User: How can a small helical protein grip a site made largely of loops, where a tryptophan and several prolines lie among acidic side chains? The target is the acetyl-CoA carboxylase carboxyl transferase subunit beta from Actinomycetes.

Target sequence: MSTTRIRAAGGVLLDGRRRLLVIERAREPWAGTWSIPGGKCDHDETSDATCRREVAEETGLAVTILRRLGTVEDRIDDGSVVYEIDDYLCDVVGGSLRAADDAAQARWVTRAELEQLPLVPGLLTALTRWGVLPD

Starting 89-residue minibinder: SSPMSAEDRAALEELDSEFQLNLRMILKAARRGEYDEAYVARVVNASVKSFKRRVARRLGPEGIAAAEEEIPGDLAKFEAALAAVLAQQ

This is the structural model for those sequences.
Amino acid sequence: MSTTRIRAAGGVLLDGRRRLLVIERAREPWAGTWSIPGGKCDHDETSDATCRREVAEETGLAVTILRRLGTVEDRIDDGSVVYEIDDYLCDVVGGSLRAADDAAQARWVTRAELEQLPLVPGLLTALTRWGVLPD
Amino acid sequence: SSPMSAEDRAALEELDSEFQLNLRMILKAARRGEYDEAYVARVVNASVKSFKRRVARRLGPEGIAAAEEEIPGDLAKFEAALAAVLAQQ
């Protein structure tokens, strides 16, 4: 039957000590796993605007887009729903870190901490490919 | 222990259903090669902890006790399905 494709965006945020911002998902699917902040694009919203909005909503941080890193796909159920996720490298320009309702926790993590977290599938591979792993 | 109210039992069933969906998603990721066997265990453990946290928040410690009675059956079904997936790889 038909496949539903949903546009989404995410943000890679690295701080001055090259730690990566990750959030613990509070809702299904993947509740209890960690990912970069992000979410679904609103109707007619561009993916870079989505990235800025979702980072602010989930973490309290205001960002600017430095560059687009690429697109990953997340296949849900039997492949009937596919998320197309545009990911961006971001620079923090304001705000104070806090977890929002859509995230159970938000943390700046080192490479070692990241590798010990239960991550959503494909995240570590994507960050490695884009050269944006934390230290 | 006292029987849970019908309302509390329905809430637990809703949370358990969400937990089982998450397990099914983990199995599908493993089938597609997106998680290796060692990493699956880590993600399942996180999913169990998340389920218990959500139960505690909504139903308190009596809810946790009831959830702990459900988890072995949920995991047994998942583990059987996972073993089949891994045998094919």

Expert: It has to cover nonpolar rings without stranding nearby charges and backbone groups away from water or a partner. Every structure and outcome here is computed, with nothing measured at the bench.

User: In the binder, Ala29 in helix 1 grazes target Pro121, while Arg42 in helix 2 meets target Pro118 and hydrogen-bonds to the Glu115 backbone. Does A29G with R42K raise, lower or preserve binding?

Expert: It raises predicted binding, making this design the running best. Gly29 has no steady contact, and Lys42 rests against target Gln116 and Pro118. Lysine may fit better there, but this design cannot separate the swaps.

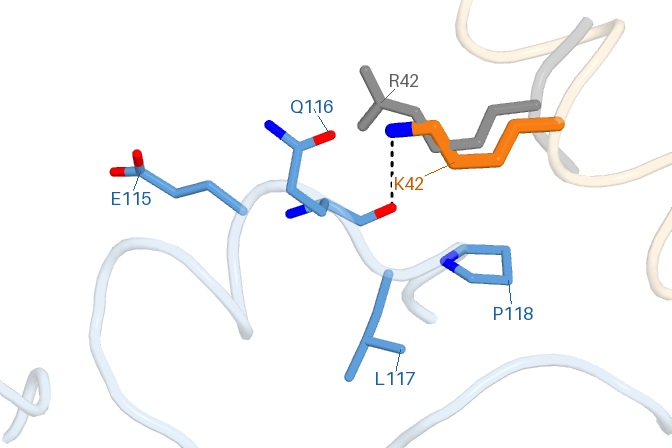
R42K beside target Glu115 to Pro118, with the old side chain gray, the new one orange and target residues blue. These views use one predicted model apiece and draw its polar contacts as dashes; the text follows the consensus of the predictions, so the two can differ.

User: Binder Leu21, in helix 1, touches target Asp77. What follows from L21R plus K42I, replacing that new lysine?

Expert: Predicted binding becomes much weaker, so both are dropped. No reliable pose emerges to explain it, though branched isoleucine may lack lysine's reach.

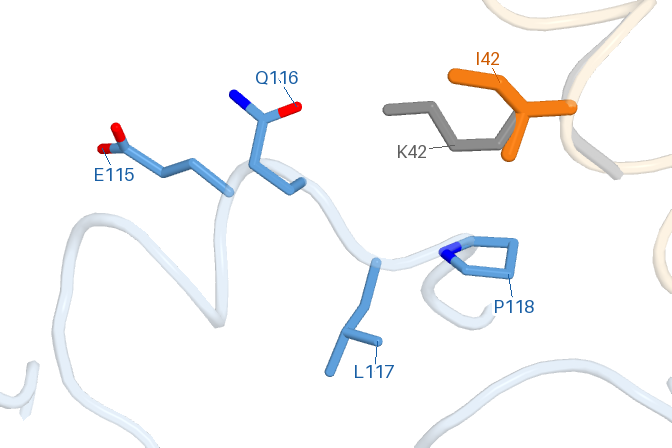
K42I overlaid on the earlier pose, near target Gln116 and Pro118.

User: Binder Tyr35, in a loop, lies against target Pro121. Is Y35F worse than the running best?

Expert: No, it's predicted to be better, and it stays. Phe35 touches both target Trp30 and Pro121. Shedding the hydroxyl probably suits these nonpolar rings.

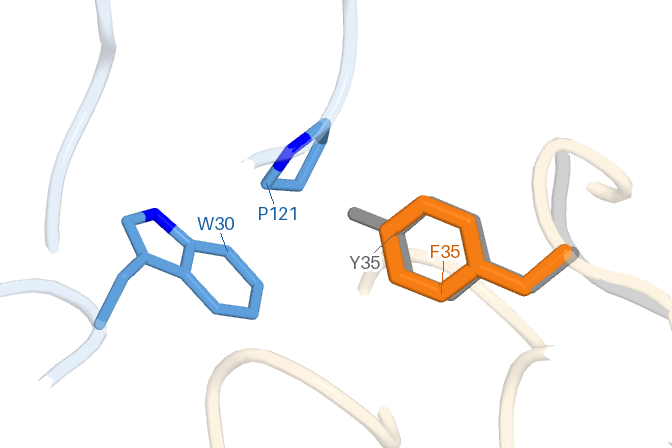
Y35F with target Trp30 and Pro121.

User: Binder Asn22 touches target Trp30 and hydrogen-bonds to Glu28 and the Trp30 and Ala31 backbone. Binder Lys42 contacts target Glu115, Gln116 and Pro118; binder Arg57 has no steady partner. Do N22M, K42R and R57K weaken the interaction?

Expert: No, the modelled interaction tightens, and all three carry forward. Met22 lies on target Trp30, Arg42 keeps only target Pro118, and Lys57 stays free. Methionine against the indole may repay the lost hydrogen bonds, though its contribution isn't isolated.

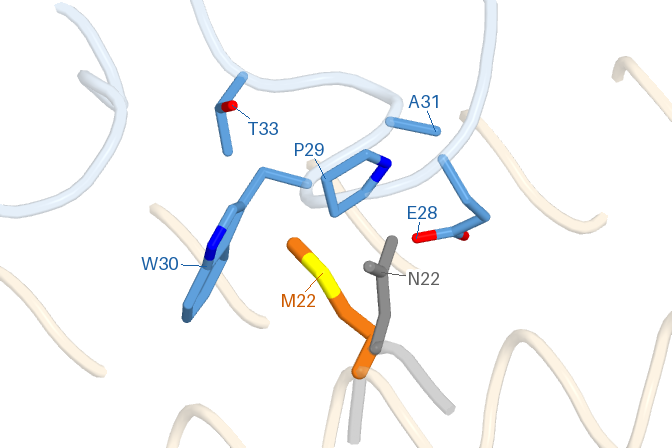
N22M near target Glu28, Trp30 and Ala31.

User: Binder Ala46, in helix 2, sits against target Pro118. Sort A46I: stronger binder, weaker binder or no change?

Expert: A far weaker binder by prediction, so alanine stays. The design has no dependable placement, perhaps because isoleucine crowds a close approach between helix and target.

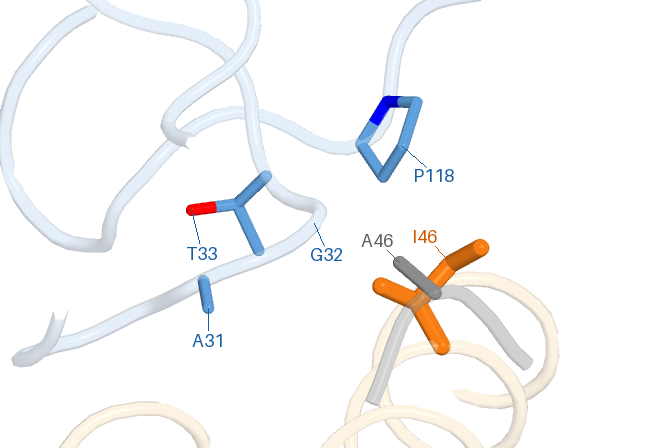
A46I near target Gly32 and Pro118.

User: Binder Leu21 now brushes target Ile76 and Asp77, and binder Met25 covers target Trp30 and Ile76. Is L21H with M25V worth synthesizing for tighter binding?

Expert: No, it's expected to bind much worse and is set aside. Its pose is uncertain. Valine may be too short to cover the tryptophan, but histidine could also contribute.

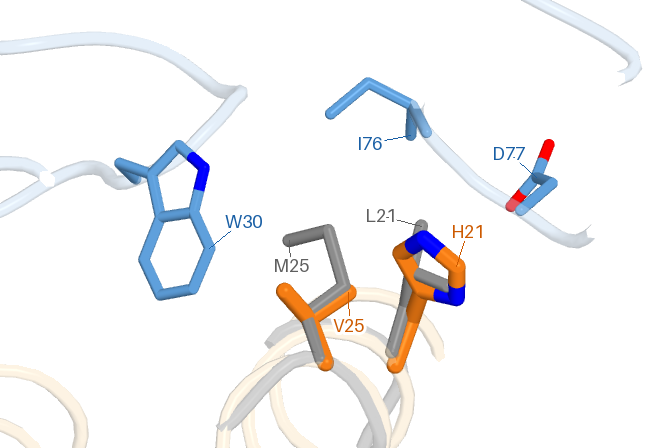
M25V and L21H overlaid on the earlier pose, with target Trp30, Ile76 and Asp77.

User: Along binder helix 2, Arg42 touches target Pro118 and Ser50 touches target Ala31. Does R42Y with S50L raise, lower or preserve binding?

Expert: It sharply lowers predicted binding, and neither is kept. There is no trustworthy complex to inspect; either the rigid ring or the larger leucine might fit poorly.

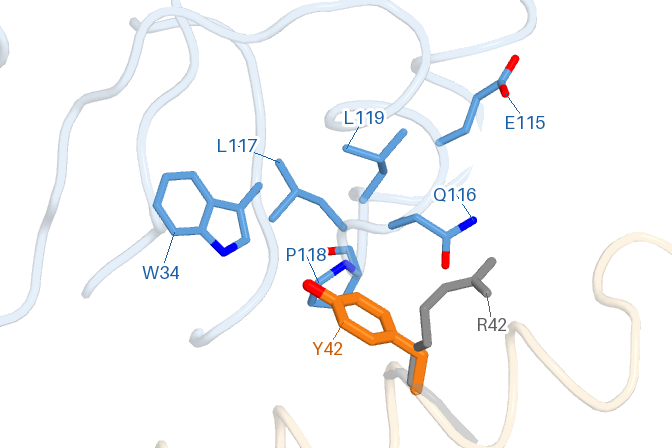
R42Y overlaid on the earlier pose, near target Trp34 and Glu115 to Leu119.

User: With binder Leu21 skimming target Ile76 and Asp77, and binder Met22 on target Trp30, what consequence do L21N and M22L have?

Expert: Computed binding becomes far weaker, leaving the running best unchanged. The placement is unresolved. Branched leucine may follow the indole less well than methionine, though Asn21 could be responsible.

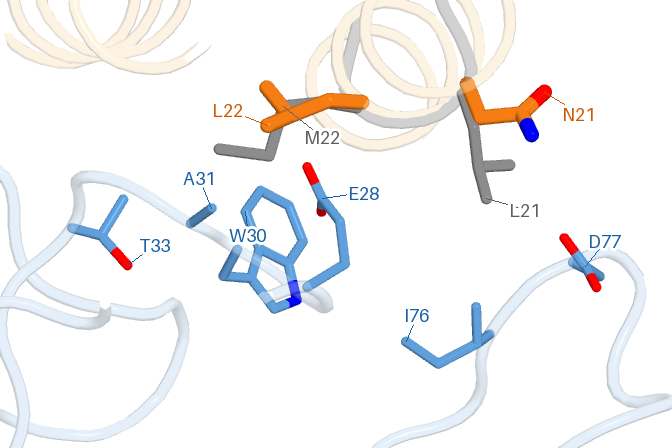
M22L and L21N overlaid on the earlier pose, with target Trp30, Ile76 and Asp77.

User: Binder Lys28 just reaches target Asp77, and binder Ala46 meets target Pro118. Is the K28H, A46E design worse than the running best?

Expert: Yes, much worse in the prediction, and it is discarded. No convincing pose remains. Pressing a carboxylate against proline would plausibly be costly, as might losing a positive charge near aspartate.

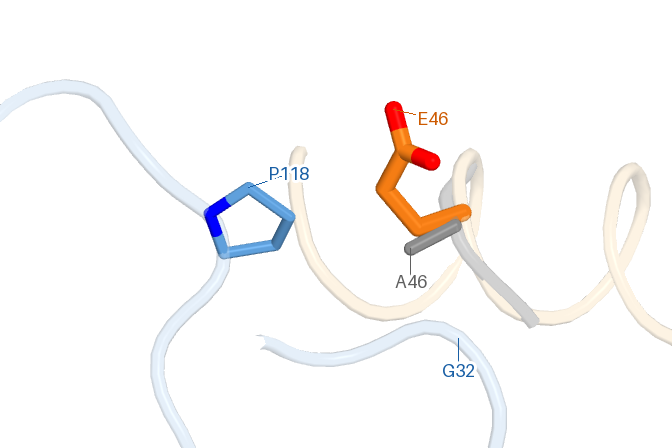
A46E overlaid on the earlier pose, beside target Gly32 and Pro118.

User: Binder Ala46 and Ser50 touch target Pro118 and Ala31, respectively. Do A46F and S50A weaken the interaction?

Expert: Yes, the modelled interaction weakens greatly, so neither stays. The contacts cannot be read reliably. Ala50 may matter, but every larger residue tried at binder position 46 accompanies a steep loss, suggesting little room.

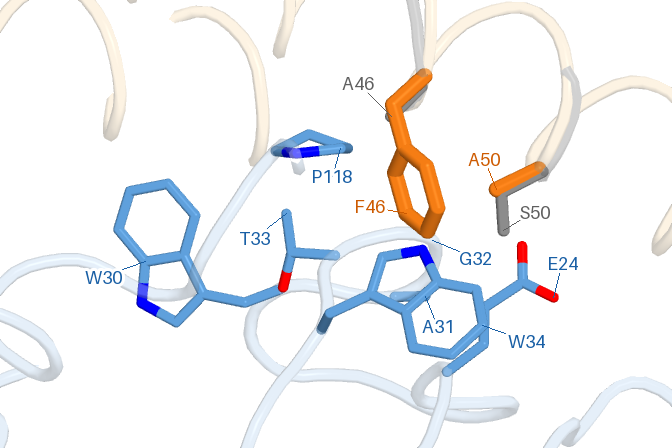
A46F and S50A overlaid on the earlier pose, near target Ala31, Gly32 and Pro118.

User: Binder Glu18, in helix 1, lies against the like-charged target Glu28. Which bin takes E18R: stronger, weaker or no change?

Expert: Essentially no predicted change, so Glu18 remains. Arg18 only grazes target Glu28 and forms no salt bridge, which may be why reversing the charge gains nothing.

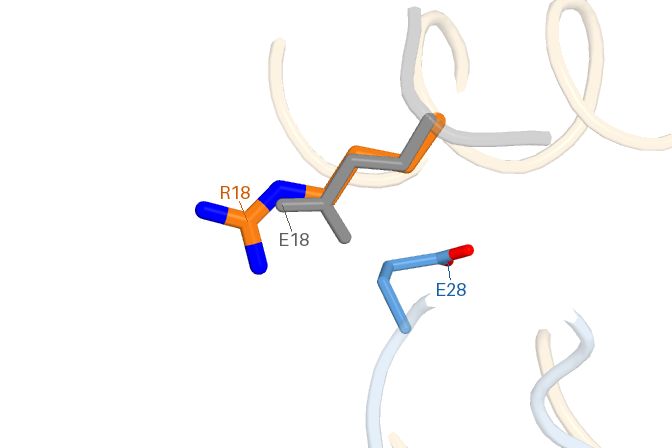
E18R beside target Glu28.

User: Binder Arg42 touches only target Pro118. Is R42K alone worth synthesizing for tighter binding?

Expert: Likely yes: predicted binding improves, and lysine is kept. It lies against target Gln116 and Pro118 and hydrogen-bonds to the Gln116 backbone. The shorter chain seems to place its charge better, suggesting that the earlier design containing K42R gains despite that swap.

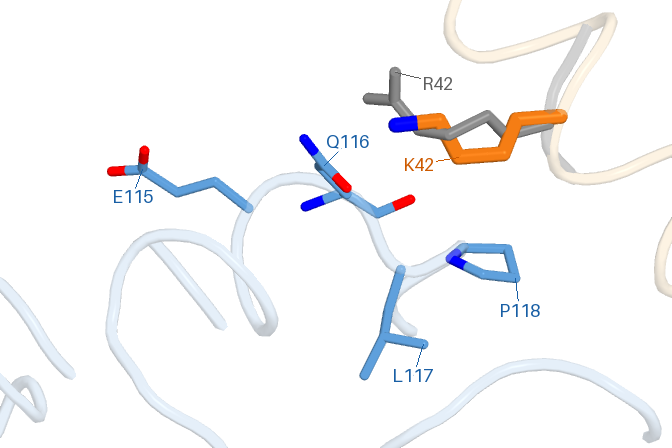
R42K with target Glu115 to Pro118.

User: Binder Leu21 makes slight contact with target Asp77, and binder Ala30 has no steady contact. Does L21K with A30V raise, lower or preserve binding?

Expert: It raises computed binding, and both join the running best. Lys21 forms a salt bridge with target Asp77, Val30 stays off the interface, and binder Lys42 loses its packing against target Gln116. The charge pair is a plausible cause, though neither swap is tested alone. Arginine at 21 accompanies a large loss earlier, but there it is paired with K42I.

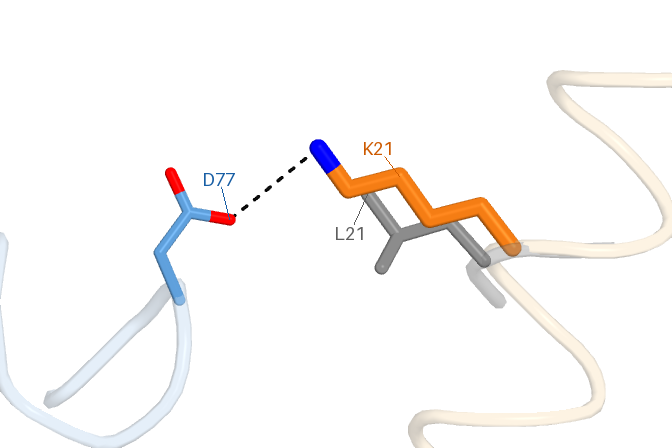
L21K beside target Asp77.

User: Binder Met22 and Phe35 both touch target Trp30, and the phenylalanine also meets target Pro121. What do M22A and F35Y do to binding?

Expert: It is predicted to become much weaker, and both are rejected. No clear pose emerges. Alanine probably uncovers the indole, while tyrosine restores a hydroxyl already disfavored there.

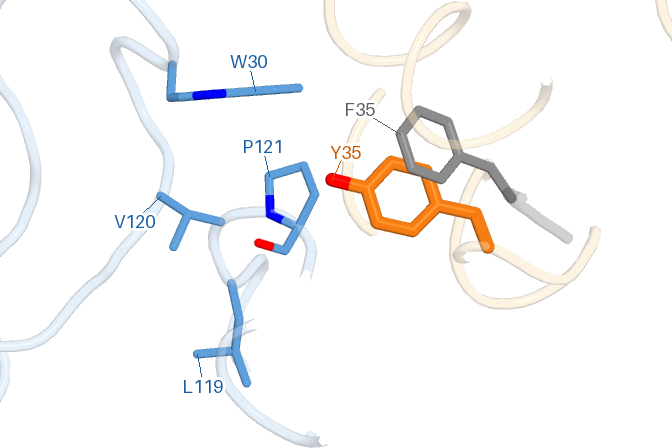
F35Y near target Trp30 and Pro121.

User: Binder Tyr39, in helix 2, hydrogen-bonds to the backbone of target Leu119. Is Y39H worse than the running best?

Expert: Yes, far worse by prediction, so tyrosine stays. His39 still hydrogen-bonds to that backbone, so the contacts don't explain the loss.

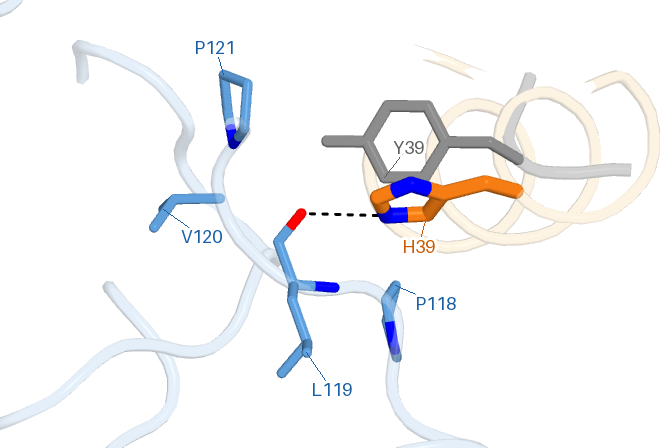
Y39H beside target Pro118 to Pro121.

User: Binder Glu18 rests on target Glu28, and binder Ser47, in helix 2, brushes target Ala31. Do E18N and S47Q weaken the interaction?

Expert: Yes, the predicted weakening is large, and neither is adopted. Gln47 gains a hydrogen bond to the target Ala31 backbone, but Asn18 has no steady contact and binder Val43 loses target Thr33. The longer glutamine may shift the helix, though either swap could be at fault.

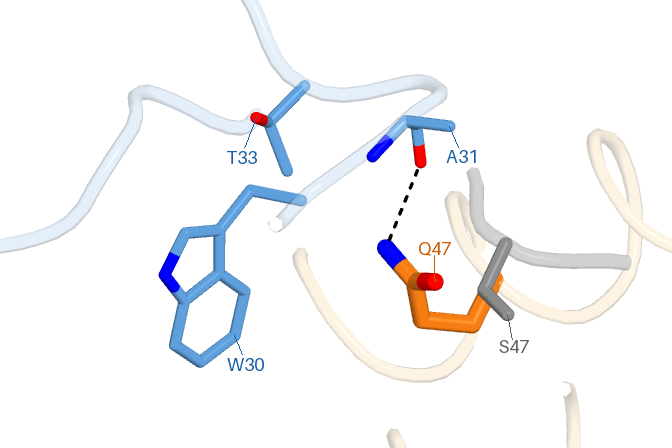
S47Q near target Trp30, Ala31 and Thr33.

User: Which design is best overall, and what does this target want?

Expert: The best carries L21K, N22M, A29G, A30V, Y35F, R42K and R57K. It is predicted to bind far better than the start, with a confidently modelled interface.

Final sequence: SSPMSAEDRAALEELDSEFQKMLRMILKGVRRGEFDEAYVAKVVNASVKSFKRRVAKRLGPEGIAAAEEEIPGDLAKFEAALAAVLAQQ

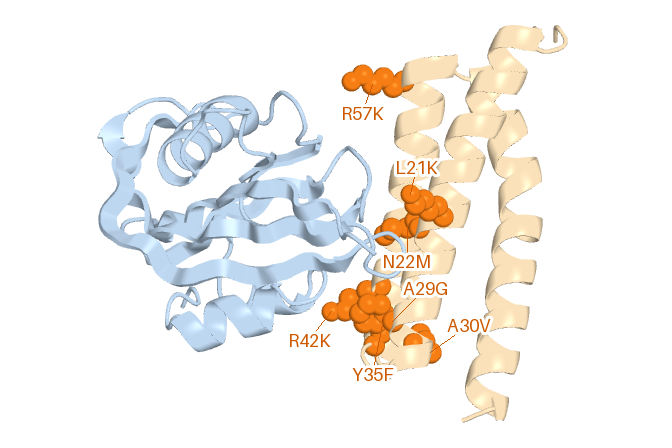
The whole final complex, with the target pale blue, the binder pale orange and side chains that differ from the start as orange spheres.

The predictions favor a nonpolar cluster around target Trp30, supplied by binder Met22, Met25, Ile26, Phe35 and Val43, with the phenylalanine also covering target Pro121. Along binder helix 2, they favor tyrosine at 39 for the target Leu119 backbone, lysine at 42 for target Pro118 and the Glu115 backbone, and a small alanine at 46 against target Gly32 and Pro118. Binder Ser50 rests on target Ala31. Around this core, binder Lys21, Arg53 and Arg54 pair with target Asp77, Glu24 and Glu28, respectively, although those arginines are never varied.

In the binder, the predictions argue against bulk at 46, histidine at 39 and a hydroxyl on the ring at 35. Less certainly, since the swaps come in pairs, they also disfavor shortening or branching the methionines, isoleucine or tyrosine at 42, and enlarging the serines at 47 and 50.